Designing an antibody Fv against a ubiquitin-like domain-containing protein from Erythranthe guttata

Target sequence: MAAAGAQRVKEEKSEIIILNIQYNETGGQKYSFSTFTDVPLKEIFRKFCNNQDLIYGSIRFMIDGDRIRETQTPRDLKLEDGDLIDAFNDQIGGGCW

Starting design, with heavy and light chains each numbered sequentially: VH: QVQLVQSGAEVKKPGSSVKVSCKVSGGSFDDYAINWVRQAPGQGLEWMGRIISGLGTANYAQKFQGRVTITADESTSTAYMELSSLRSEDTAVYYCARISFYKDEEIWGQGTMVTVSS VL: DIQMTQSPSSLSASVGDRVTITCQASQDIRIFLNWYQHKPGKAPNLLISDLLNRQTGVPSRFSGSGSGTHFTFTISSLQPEDIATYYCQHLKSVDNYTFGQGTKLEIK

Computed backbone of the complex, before any changes:
Amino acid sequence: MAAAGAQRVKEEKSEIIILNIQYNETGGQKYSFSTFTDVPLKEIFRKFCNNQDLIYGSIRFMIDGDRIRETQTPRDLKLEDGDLIDAFNDQIGGGCW
Amino acid sequence: QVQLVQSGAEVKKPGSSVKVSCKVSGGSFDDYAINWVRQAPGQGLEWMGRIISGLGTANYAQKFQGRVTITADESTSTAYMELSSLRSEDTAVYYCARISFYKDEEIWGQGTMVTVSS
Amino acid sequence: DIQMTQSPSSLSASVGDRVTITCQASQDIRIFLNWYQHKPGKAPNLLISDLLNRQTGVPSRFSGSGSGTHFTFTISSLQPEDIATYYCQHLKSVDNYTFGQGTKLEIK
């Protein structure tokens, strides 16, 4: 048995995946972004907002009904290649009824 | 107007280390990756590793694992690549490159010649 | 590790010719492939990212195609300024980014 107890558990390797952002304001059009599994999702969210001429803080990003925090990574959320993220205008306060 | 300015050429003896700097001017350090690539005389391009700005986490090519350390100083917008236990085959031009995540833009430093010999 | 096999190693062509360079990956890398141009005395220059994305300022005569394990880079009409060494690079896993060995392109 090699000296397995002498080495720390290795971290998961960073991989590149494609995620899709679906934006209600454009009729649900999807926009694809490549990202790394260990990089905060804010990177592609900033790219999305820049491409759409939007203010970064004005958009809420959601997956499966849960709001994504900008510091979370694809690894934290267990996202897989091809997964869909929903984008909504945040400043409208939608859900107040 | 983003520029990457690398430190000057170095001559090193075998067994020593070299630390090459790569200063990013005219942009936020938080929005990109810094990659390190080298080319030995008469050879192809060789990827060494990268660091994501703002995170401090680095990834290395397995060939260089254990000999290369890539770091960043956010206060000075400068990335560093240190290669230890130098050999003559480490003689190469070393490049840094910035890859913007939210702009489709890749900008290279001017290269740093590192010569390892007696 | 993902191996990148680039061919040919060198190529000589005339101005106006269509030039084709191929890369083959040892594993499926989907679209995660870049093409670089490297001229002597200059830093490498990214031409095409993620298979099809031509970078700003890159002439339309440069294009990429393929998927999975087989990729093609094309110059539709060779110009004198295209003398360079061209490289593919896979980006499937950041720990194992690997360049192909390069294709040296010369004008007859």
């Amino acid at each position: 048995m090699a000296a397995a107890g002498a080495q720390r558990v290795k971290e998961e390797k960073s991989e590149i995946i494609i995620l899709n952002i679906q934006y209600n304001e454009t009729g649900g059009q999807k926009y694809s972004f490549s990202t790394f599994t260990d990089v905060p999702l804010k990177e592609i969210f900033r790219k999305f907002c820049n491409n759409q001429d939007l203010i970064y803080g004005s958009i809420r990003f959601m997956i499966d009904g849960d709001r994504i925090r900008e510091t979370q990574t694809p690894r934290d959320l267990k996202l897989e290649d091809g997964d869909l993220i929903d984008a909504f205008n945040d400043q409208i306060g939608g859900g107040c009824w | 107007q983003v520029q990457l300015v690398q430190s000057g050429a170095e001559v090193k003896k075998p067994g020593s280390s070299v630390k090459v700097s790569c200063k990013v001017s005219g942009g936020s350090f938080d929005d990109y990756a810094i990659n390190w690539v080298r080319q030995a005389p008469g050879q192809g391009l060789e990827w060494m590793g990268r660091i994501i700005s703002g995170l401090g986490t680095a990834n290395y090519a397995q060939k260089f694992q254990g000999r290369v350390t890539i770091t960043a100083d956010e206060s000075t917008s400068t990335a560093y690549m240190e290669l230890s236990s130098l050999r003559s085959e480490d003689t190469a031009v070393y490049y840094c490159a910035r890859i913007s995540f939210y702009k489709d833009e890749e900008i290279w430093g001017q290269g740093t010649m590192v010569t390892v010999s007696s | 590790d993902i191996q990148m096999t680039q061919s040919p190693s060198s190529l000589s062509a005339s101005v106006g010719d269509r030039v084709t360079i191929t890369c083959q990956a040892s594993q499926d890398i989907r679209i995660f492939l870049n093409w670089y141009q490297h001229k002597p005395g200059k830093a490498p220059n990214l031409l095409i990212s993620d298979l099809l994305n031509r970078q700003t300022g890159v002439p339309s005569r440069f294009s990429g195609s393929g998927s999975g394990t087989h990729f093609t880079f094309t110059i539709s009409s060779l110009q004198p300024e295209d003398i360079a060494t061209y490289y593919c690079q896979h980006l499937k896993s950041v720990d194992n980014y690997t360049f192909g060995q390069g294709t040296k392109l010369e004008i007859k």

All structures and binding effects described here are computed predictions, and none has been tested at the bench.

Variant 1. Changing D to P at light position 95, in CDR-L3, was predicted to be harmful relative to the starting design, which served as the first reference. D95 had rested against target K13, whereas the proline variant could not be placed reliably on the target. Proline removes a negative charge beside a lysine and also restricts the loop backbone, and either could have mattered.

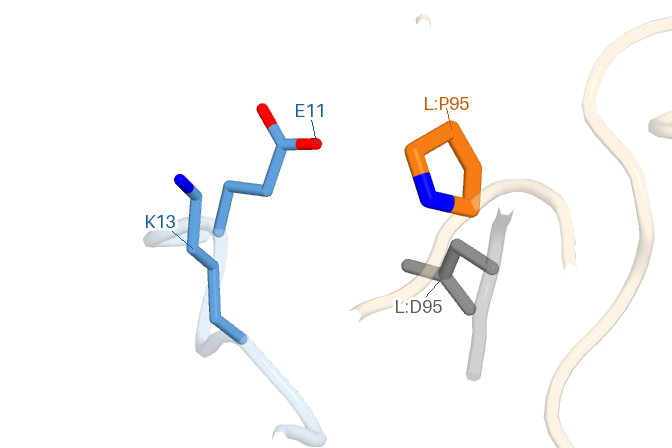
Light D to P at position 95 near target E11 and K13, with the old side chain in gray, the new one in orange and target residues in blue. Dashes in these pictures mark polar contacts in a single prediction; some don't hold up in repeat predictions, and the text doesn't count them.

Variant 2. Predicted affinity decreased with two changes in CDR-L3, K to N at light position 92 and D to S at light position 95. In the reference, K92 formed a backbone-to-backbone hydrogen bond with target I16, and D95 lay against K13. The variant's binding position was uncertain. Losing the aspartate was common to this variant and the previous one, but the change at 92 could also have been responsible.

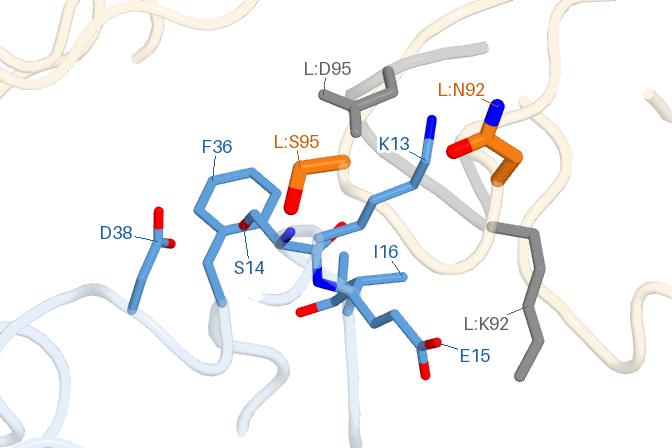
Light K to N at position 92 and D to S at position 95, overlaid on the earlier pose near target K13 through I16, F36 and D38.

Variant 3. L to M at heavy position 55, in CDR-H2, was predicted to be harmless but brought no gain. Leucine had leaned on target P40, and methionine did the same. One flexible hydrophobic side chain apparently stood in for another, and the reference was kept.

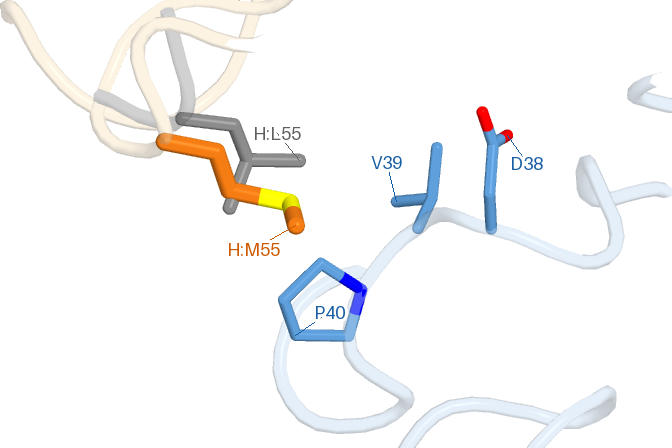
Heavy L to M at position 55 beside target D38, V39 and P40.

Variant 4. D to T at heavy position 31, in CDR-H1, was predicted to be helpful. The aspartate had formed a salt bridge with target R46 but also sat close to the like charge of E43. Threonine lay against E43 and hydrogen bonded to it. Replacing repulsion with a hydrogen bond probably outweighed the loss of that salt bridge and of the contact between heavy L55 and P40. This design became the reference.

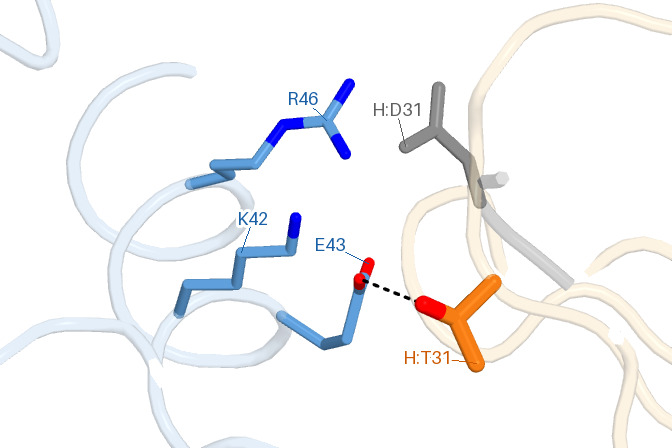
Heavy D to T at position 31 with target K42, E43 and R46.

Variant 5. Combining D to R at heavy position 30 with K to R at light position 92 caused a large decrease in predicted affinity. In the reference, heavy D30 made a salt bridge with target R46, while light K92 only grazed E15 and I16. No dependable complex emerged for the variant. Putting a positive charge opposite R46 is the more obvious suspect, though neither change was tested alone.

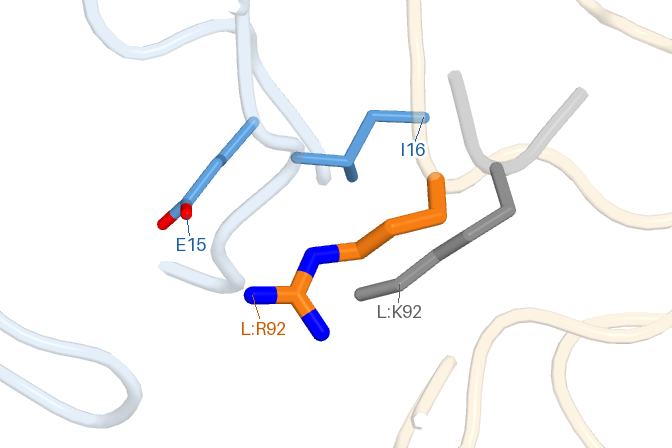
Light K to R at position 92 near target E15 and I16.

Variant 6. T to N at heavy position 31 was predicted to be very harmful. Threonine had both nestled against target E43 and hydrogen bonded to it, and with asparagine the binding position became uncertain. Asparagine is also neutral and can donate hydrogen bonds, so avoiding a negative charge was evidently not enough. Threonine's compact, branched shape may have put its hydroxyl just where E43 could use it.

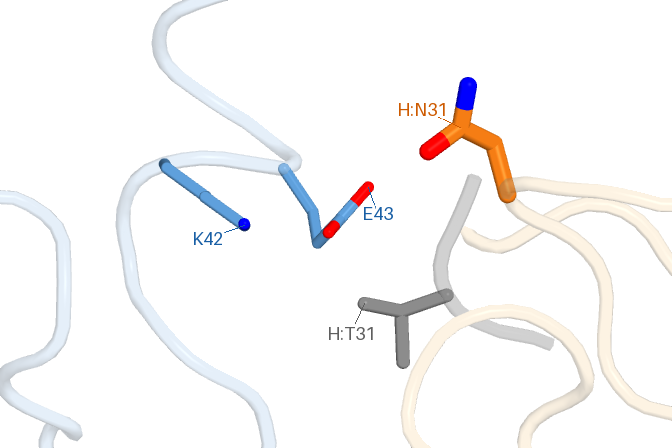
Heavy T to N at position 31 next to target K42 and E43.

Variant 7. Predicted affinity increased greatly with Y to Q at light position 97, in CDR-L3. Tyrosine had pressed against target F36, which glutamine only brushed. Elsewhere, light K92 gained contact with S14 and a backbone-to-backbone hydrogen bond with E15, and heavy I52 met D38, while light V94 left S14. Removing the bulky ring may have let the loop settle better along the target, since the reduced contact at 97 does not itself explain the gain. This became the new reference.

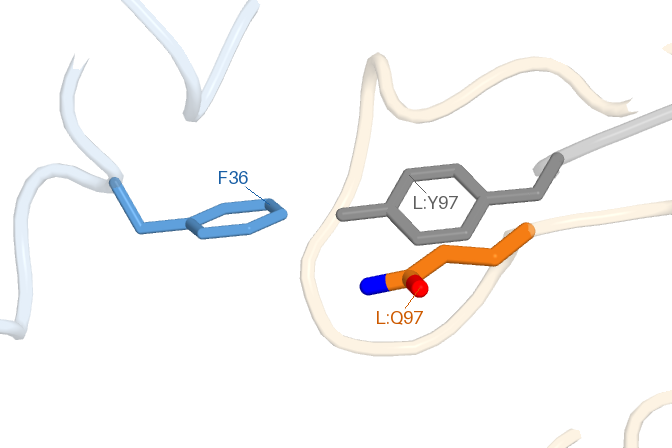
Light Y to Q at position 97 beside target F36.

Variant 8. F to R at heavy position 101, together with F to E at light position 32, was predicted to be strongly harmful. Heavy F101 in CDR-H3 had covered target F36, V39 and E43, and light F32 in CDR-L1 had covered I16, I17 and I18. The variant had no trustworthy binding arrangement. Both changes put charges against largely hydrophobic surfaces, a likely cause, although their separate costs are unknown.

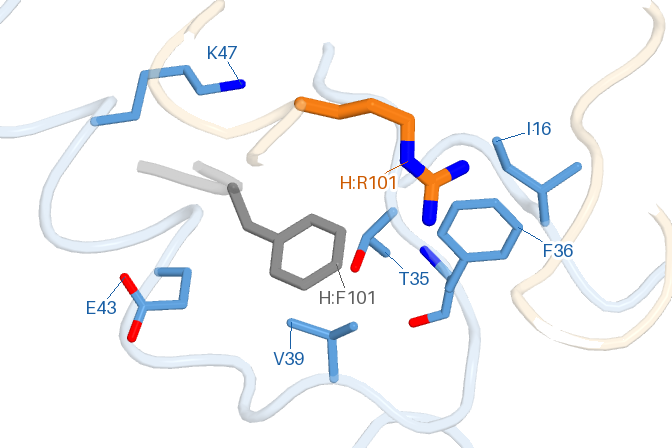
Heavy F to R at position 101, overlaid on the earlier pose among target I16, T35, F36, V39, E43 and K47.

Variant 9. Predicted affinity fell with D to L at light position 28 and D to N at light position 50. Neither residue at 28 made lasting contact with the target. At 50, in CDR-L2, asparagine kept the aspartate's hydrogen bond to target S34, and light L91 gained contact with I16. These contacts do not explain the decline, though the pair did remove negative charge from the binder.

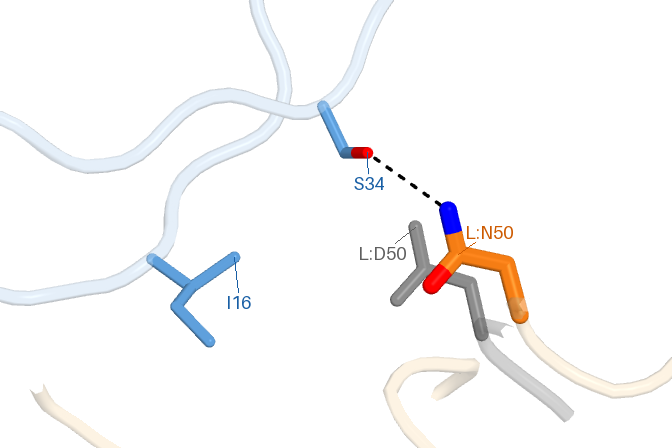
Light D to N at position 50 with target I16 and S34.

Variant 10. Y to W at heavy position 102 plus V to H at light position 94 was predicted to be harmful. Tryptophan kept the tyrosine's contacts with target R46, K47 and N50 and also reached E43. Histidine exchanged the valine's contact and backbone hydrogen bond with E15 for a hydrogen bond to S14 and contact with S14 and F36. Light K92 gained a backbone bond to I16, but heavy T31 lost its backbone bond to E43, heavy I52 left D38, and heavy F101 left F36. The larger side chains seem to have made new contacts at their neighbors' expense.

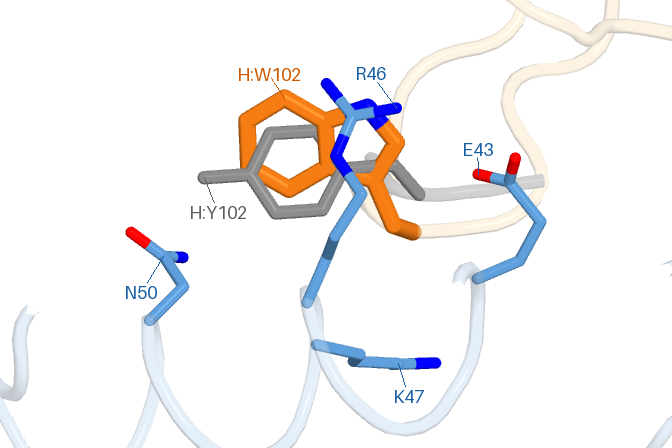
Heavy Y to W at position 102 against target E43, R46, K47 and N50.

Variant 11. L to A at light position 91, in CDR-L3, lowered predicted affinity sharply. Leucine had only skimmed target I16 and F36, and alanine retained just the faint contact with I16. The whole binder shifted, bringing heavy R50 onto F36 and heavy I52 onto F36 and V39. Heavy T31 lost its hydrogen bonding to E43, and heavy R50 lost its salt bridge with D38. Despite touching so little, L91 may have supported the shape of the binding surface.

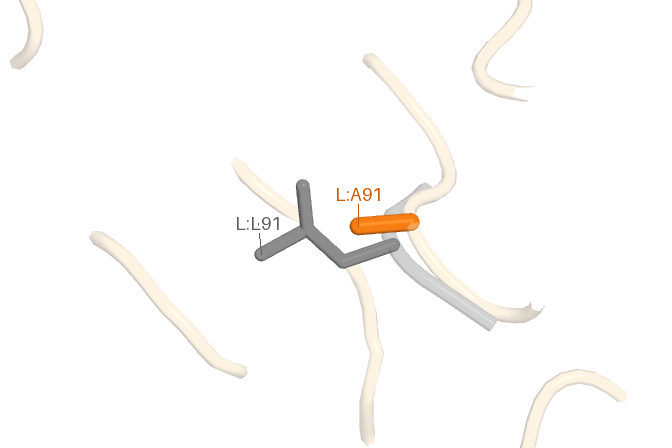
Light L to A at position 91, with the old binder overlaid on the new pose and no target residue near enough to draw.

Variant 12. The pairing of Y to F at heavy position 102 and F to L at light position 32 was predicted to be harmful. Heavy F102 kept target R46 and N50 but lost K47, while light L32 kept I16 and I18 but lost I17. The binder again shifted, with heavy R50 and I52 moving from D38 onto F36, I52 also reaching V39, and heavy T31 losing its backbone bond to E43. Both the tyrosine hydroxyl and the ring at 32 may have helped hold the pose, but this pair could not separate them.

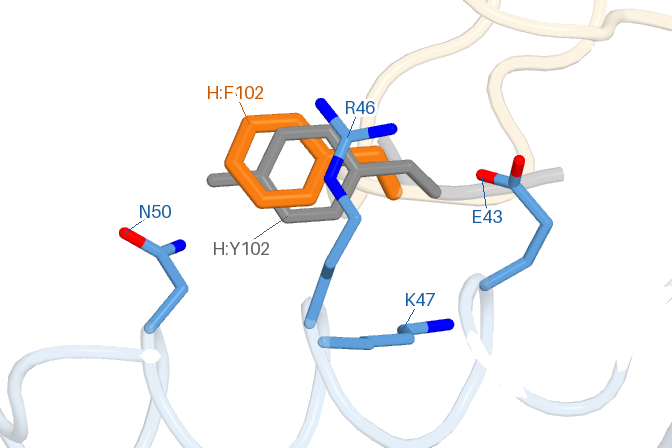
Heavy Y to F at position 102 against target E43, R46, K47 and N50.

Variant 13. L to F at light position 91 brought a large drop in predicted affinity. Phenylalanine made fuller contact with target I16 than leucine had, and light V94 regained S14. However, the heavy chain lost the D30 salt bridge with R46, the T31 backbone bond to E43 and the I52 contact with D38. With both alanine and phenylalanine faring badly, this position appeared to need a side chain of about leucine's size.

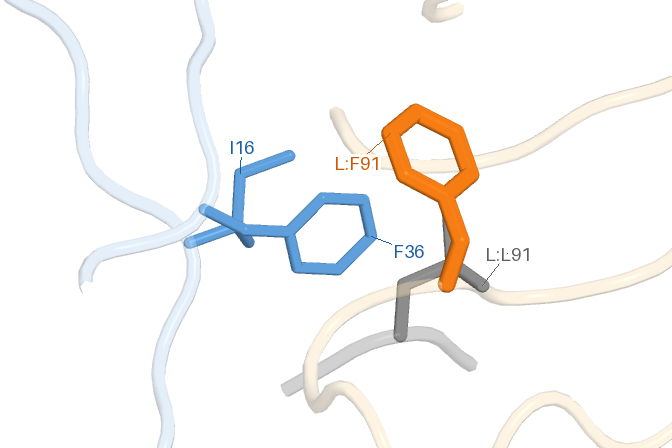
Light L to F at position 91 near target I16 and F36.

Variant 14. Predicted affinity decreased with R to V at light position 30, in CDR-L1. Arginine had formed a salt bridge with target D81, whereas the short, uncharged valine made no persistent contact. Losing that charge pair is the simplest explanation.

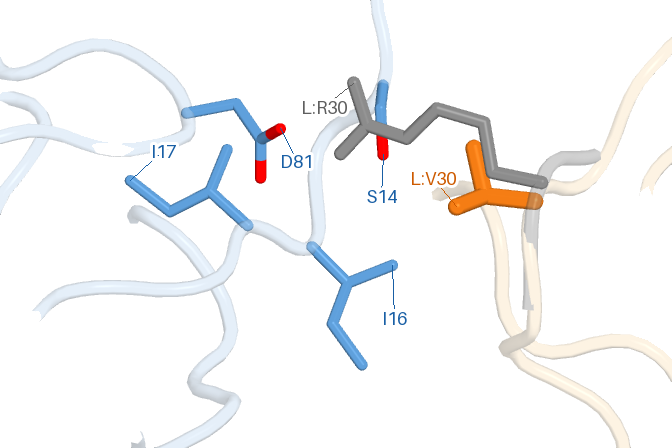
Light R to V at position 30 with target S14, I16, I17 and D81.

Variant 15. N to Y at heavy position 59, in CDR-H2, was predicted to be very harmful. Asparagine had made only glancing contact with target D38. Tyrosine reached K13 and S14 and hydrogen bonded to the S14 backbone. Meanwhile, heavy R50 traded its D38 salt bridge for contact with F36, light K92 left S14, and light V94 lost its backbone bond to E15. The ring probably displaced interactions worth more than those it added.

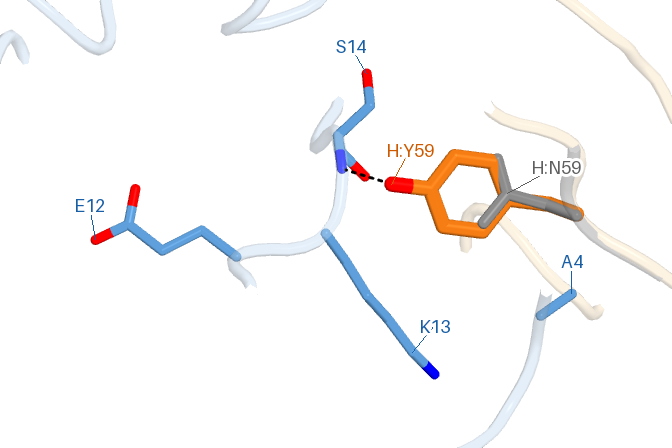
Heavy N to Y at position 59, with the old binder overlaid on the new pose near target A4, E12, K13 and S14.

Variant 16. I to L at heavy position 52, combined with I to F at heavy position 99, was predicted to be helpful. In CDR-H2, leucine kept the isoleucine's contact with target D38 and added V39. Position 99, in CDR-H3, had no consistent target contact before or after, but nearby heavy F101 gained a backbone hydrogen bond to K47. A better fit at 52, an indirect effect of 99 on its loop, or both could account for the gain. Both changes were carried into the new reference.

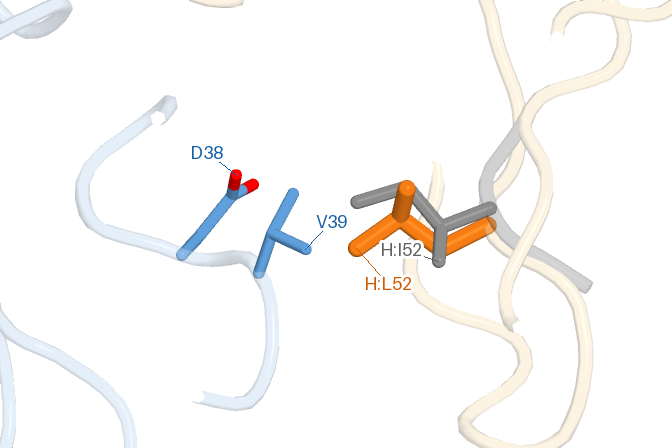
Heavy I to L at position 52 beside target D38 and V39.

Variant 17. L to M at heavy position 55 with S to T at light position 93 left predicted affinity essentially unchanged. Methionine lost the leucine's marginal contact with target D38, while threonine lay against E15 as serine had. Light V94 exchanged its backbone bond to E15 for contact and a backbone bond with S14, and light K92 gained a backbone bond to I16. These rearrangements seemed to balance out, so the reference stood.

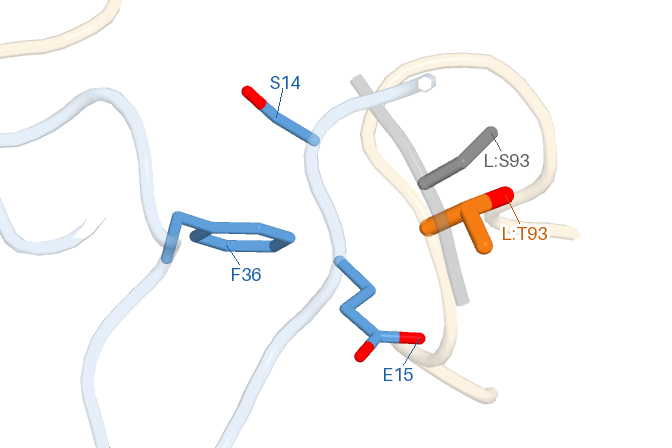
Light S to T at position 93 near target S14, E15 and F36.

The best design overall was variant 16, with a confidently modeled interface and much higher predicted affinity than the start. It carried D to T at heavy position 31, I to L at heavy position 52, I to F at heavy position 99, and Y to Q at light position 97.

Final design: VH: QVQLVQSGAEVKKPGSSVKVSCKVSGGSFDTYAINWVRQAPGQGLEWMGRILSGLGTANYAQKFQGRVTITADESTSTAYMELSSLRSEDTAVYYCARFSFYKDEEIWGQGTMVTVSS VL: DIQMTQSPSSLSASVGDRVTITCQASQDIRIFLNWYQHKPGKAPNLLISDLLNRQTGVPSRFSGSGSGTHFTFTISSLQPEDIATYYCQHLKSVDNQTFGQGTKLEIK

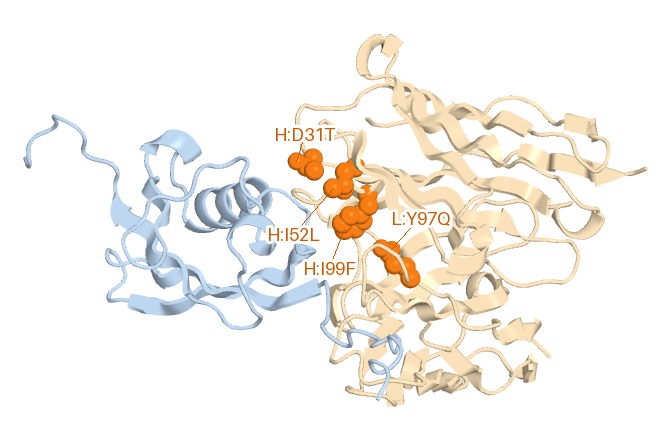
The final complex, with the target in pale blue, the binder in pale orange and side chains that differ from the start as orange spheres.

For this target, the predictions favor aromatic contacts surrounded by well-matched polar groups. Light F32 covered target I16 to I18, heavy F101 covered F36, V39 and E43, and heavy Y102 lay along R46, K47 and N50. Every variant that replaced one of these lost predicted affinity, although always with a second change present. Around them, the favored design paired heavy D30 with target R46, heavy R50 with D38, heavy D104 with K47, and light R30 with D81, while light D50 hydrogen bonded to S34.

Opposite target E43, the models prefer threonine at heavy 31 over aspartate or asparagine. In CDR-L3 they favor leucine at light 91 and glutamine over tyrosine at light 97, with the backbone of light 92 and 94 bonding to target E15. Heavy L52 against D38 and V39 and heavy F99 are supported only as a pair, while heavy 55 tolerates either leucine or methionine.

The predictions argue against charges on the hydrophobic patches, removing salt bridges without compensation, proline at light 95, and resizing light 91. They also disfavor extra bulk, such as tyrosine at heavy 59, that gains local contacts while disrupting established hydrogen bonds and charge pairs.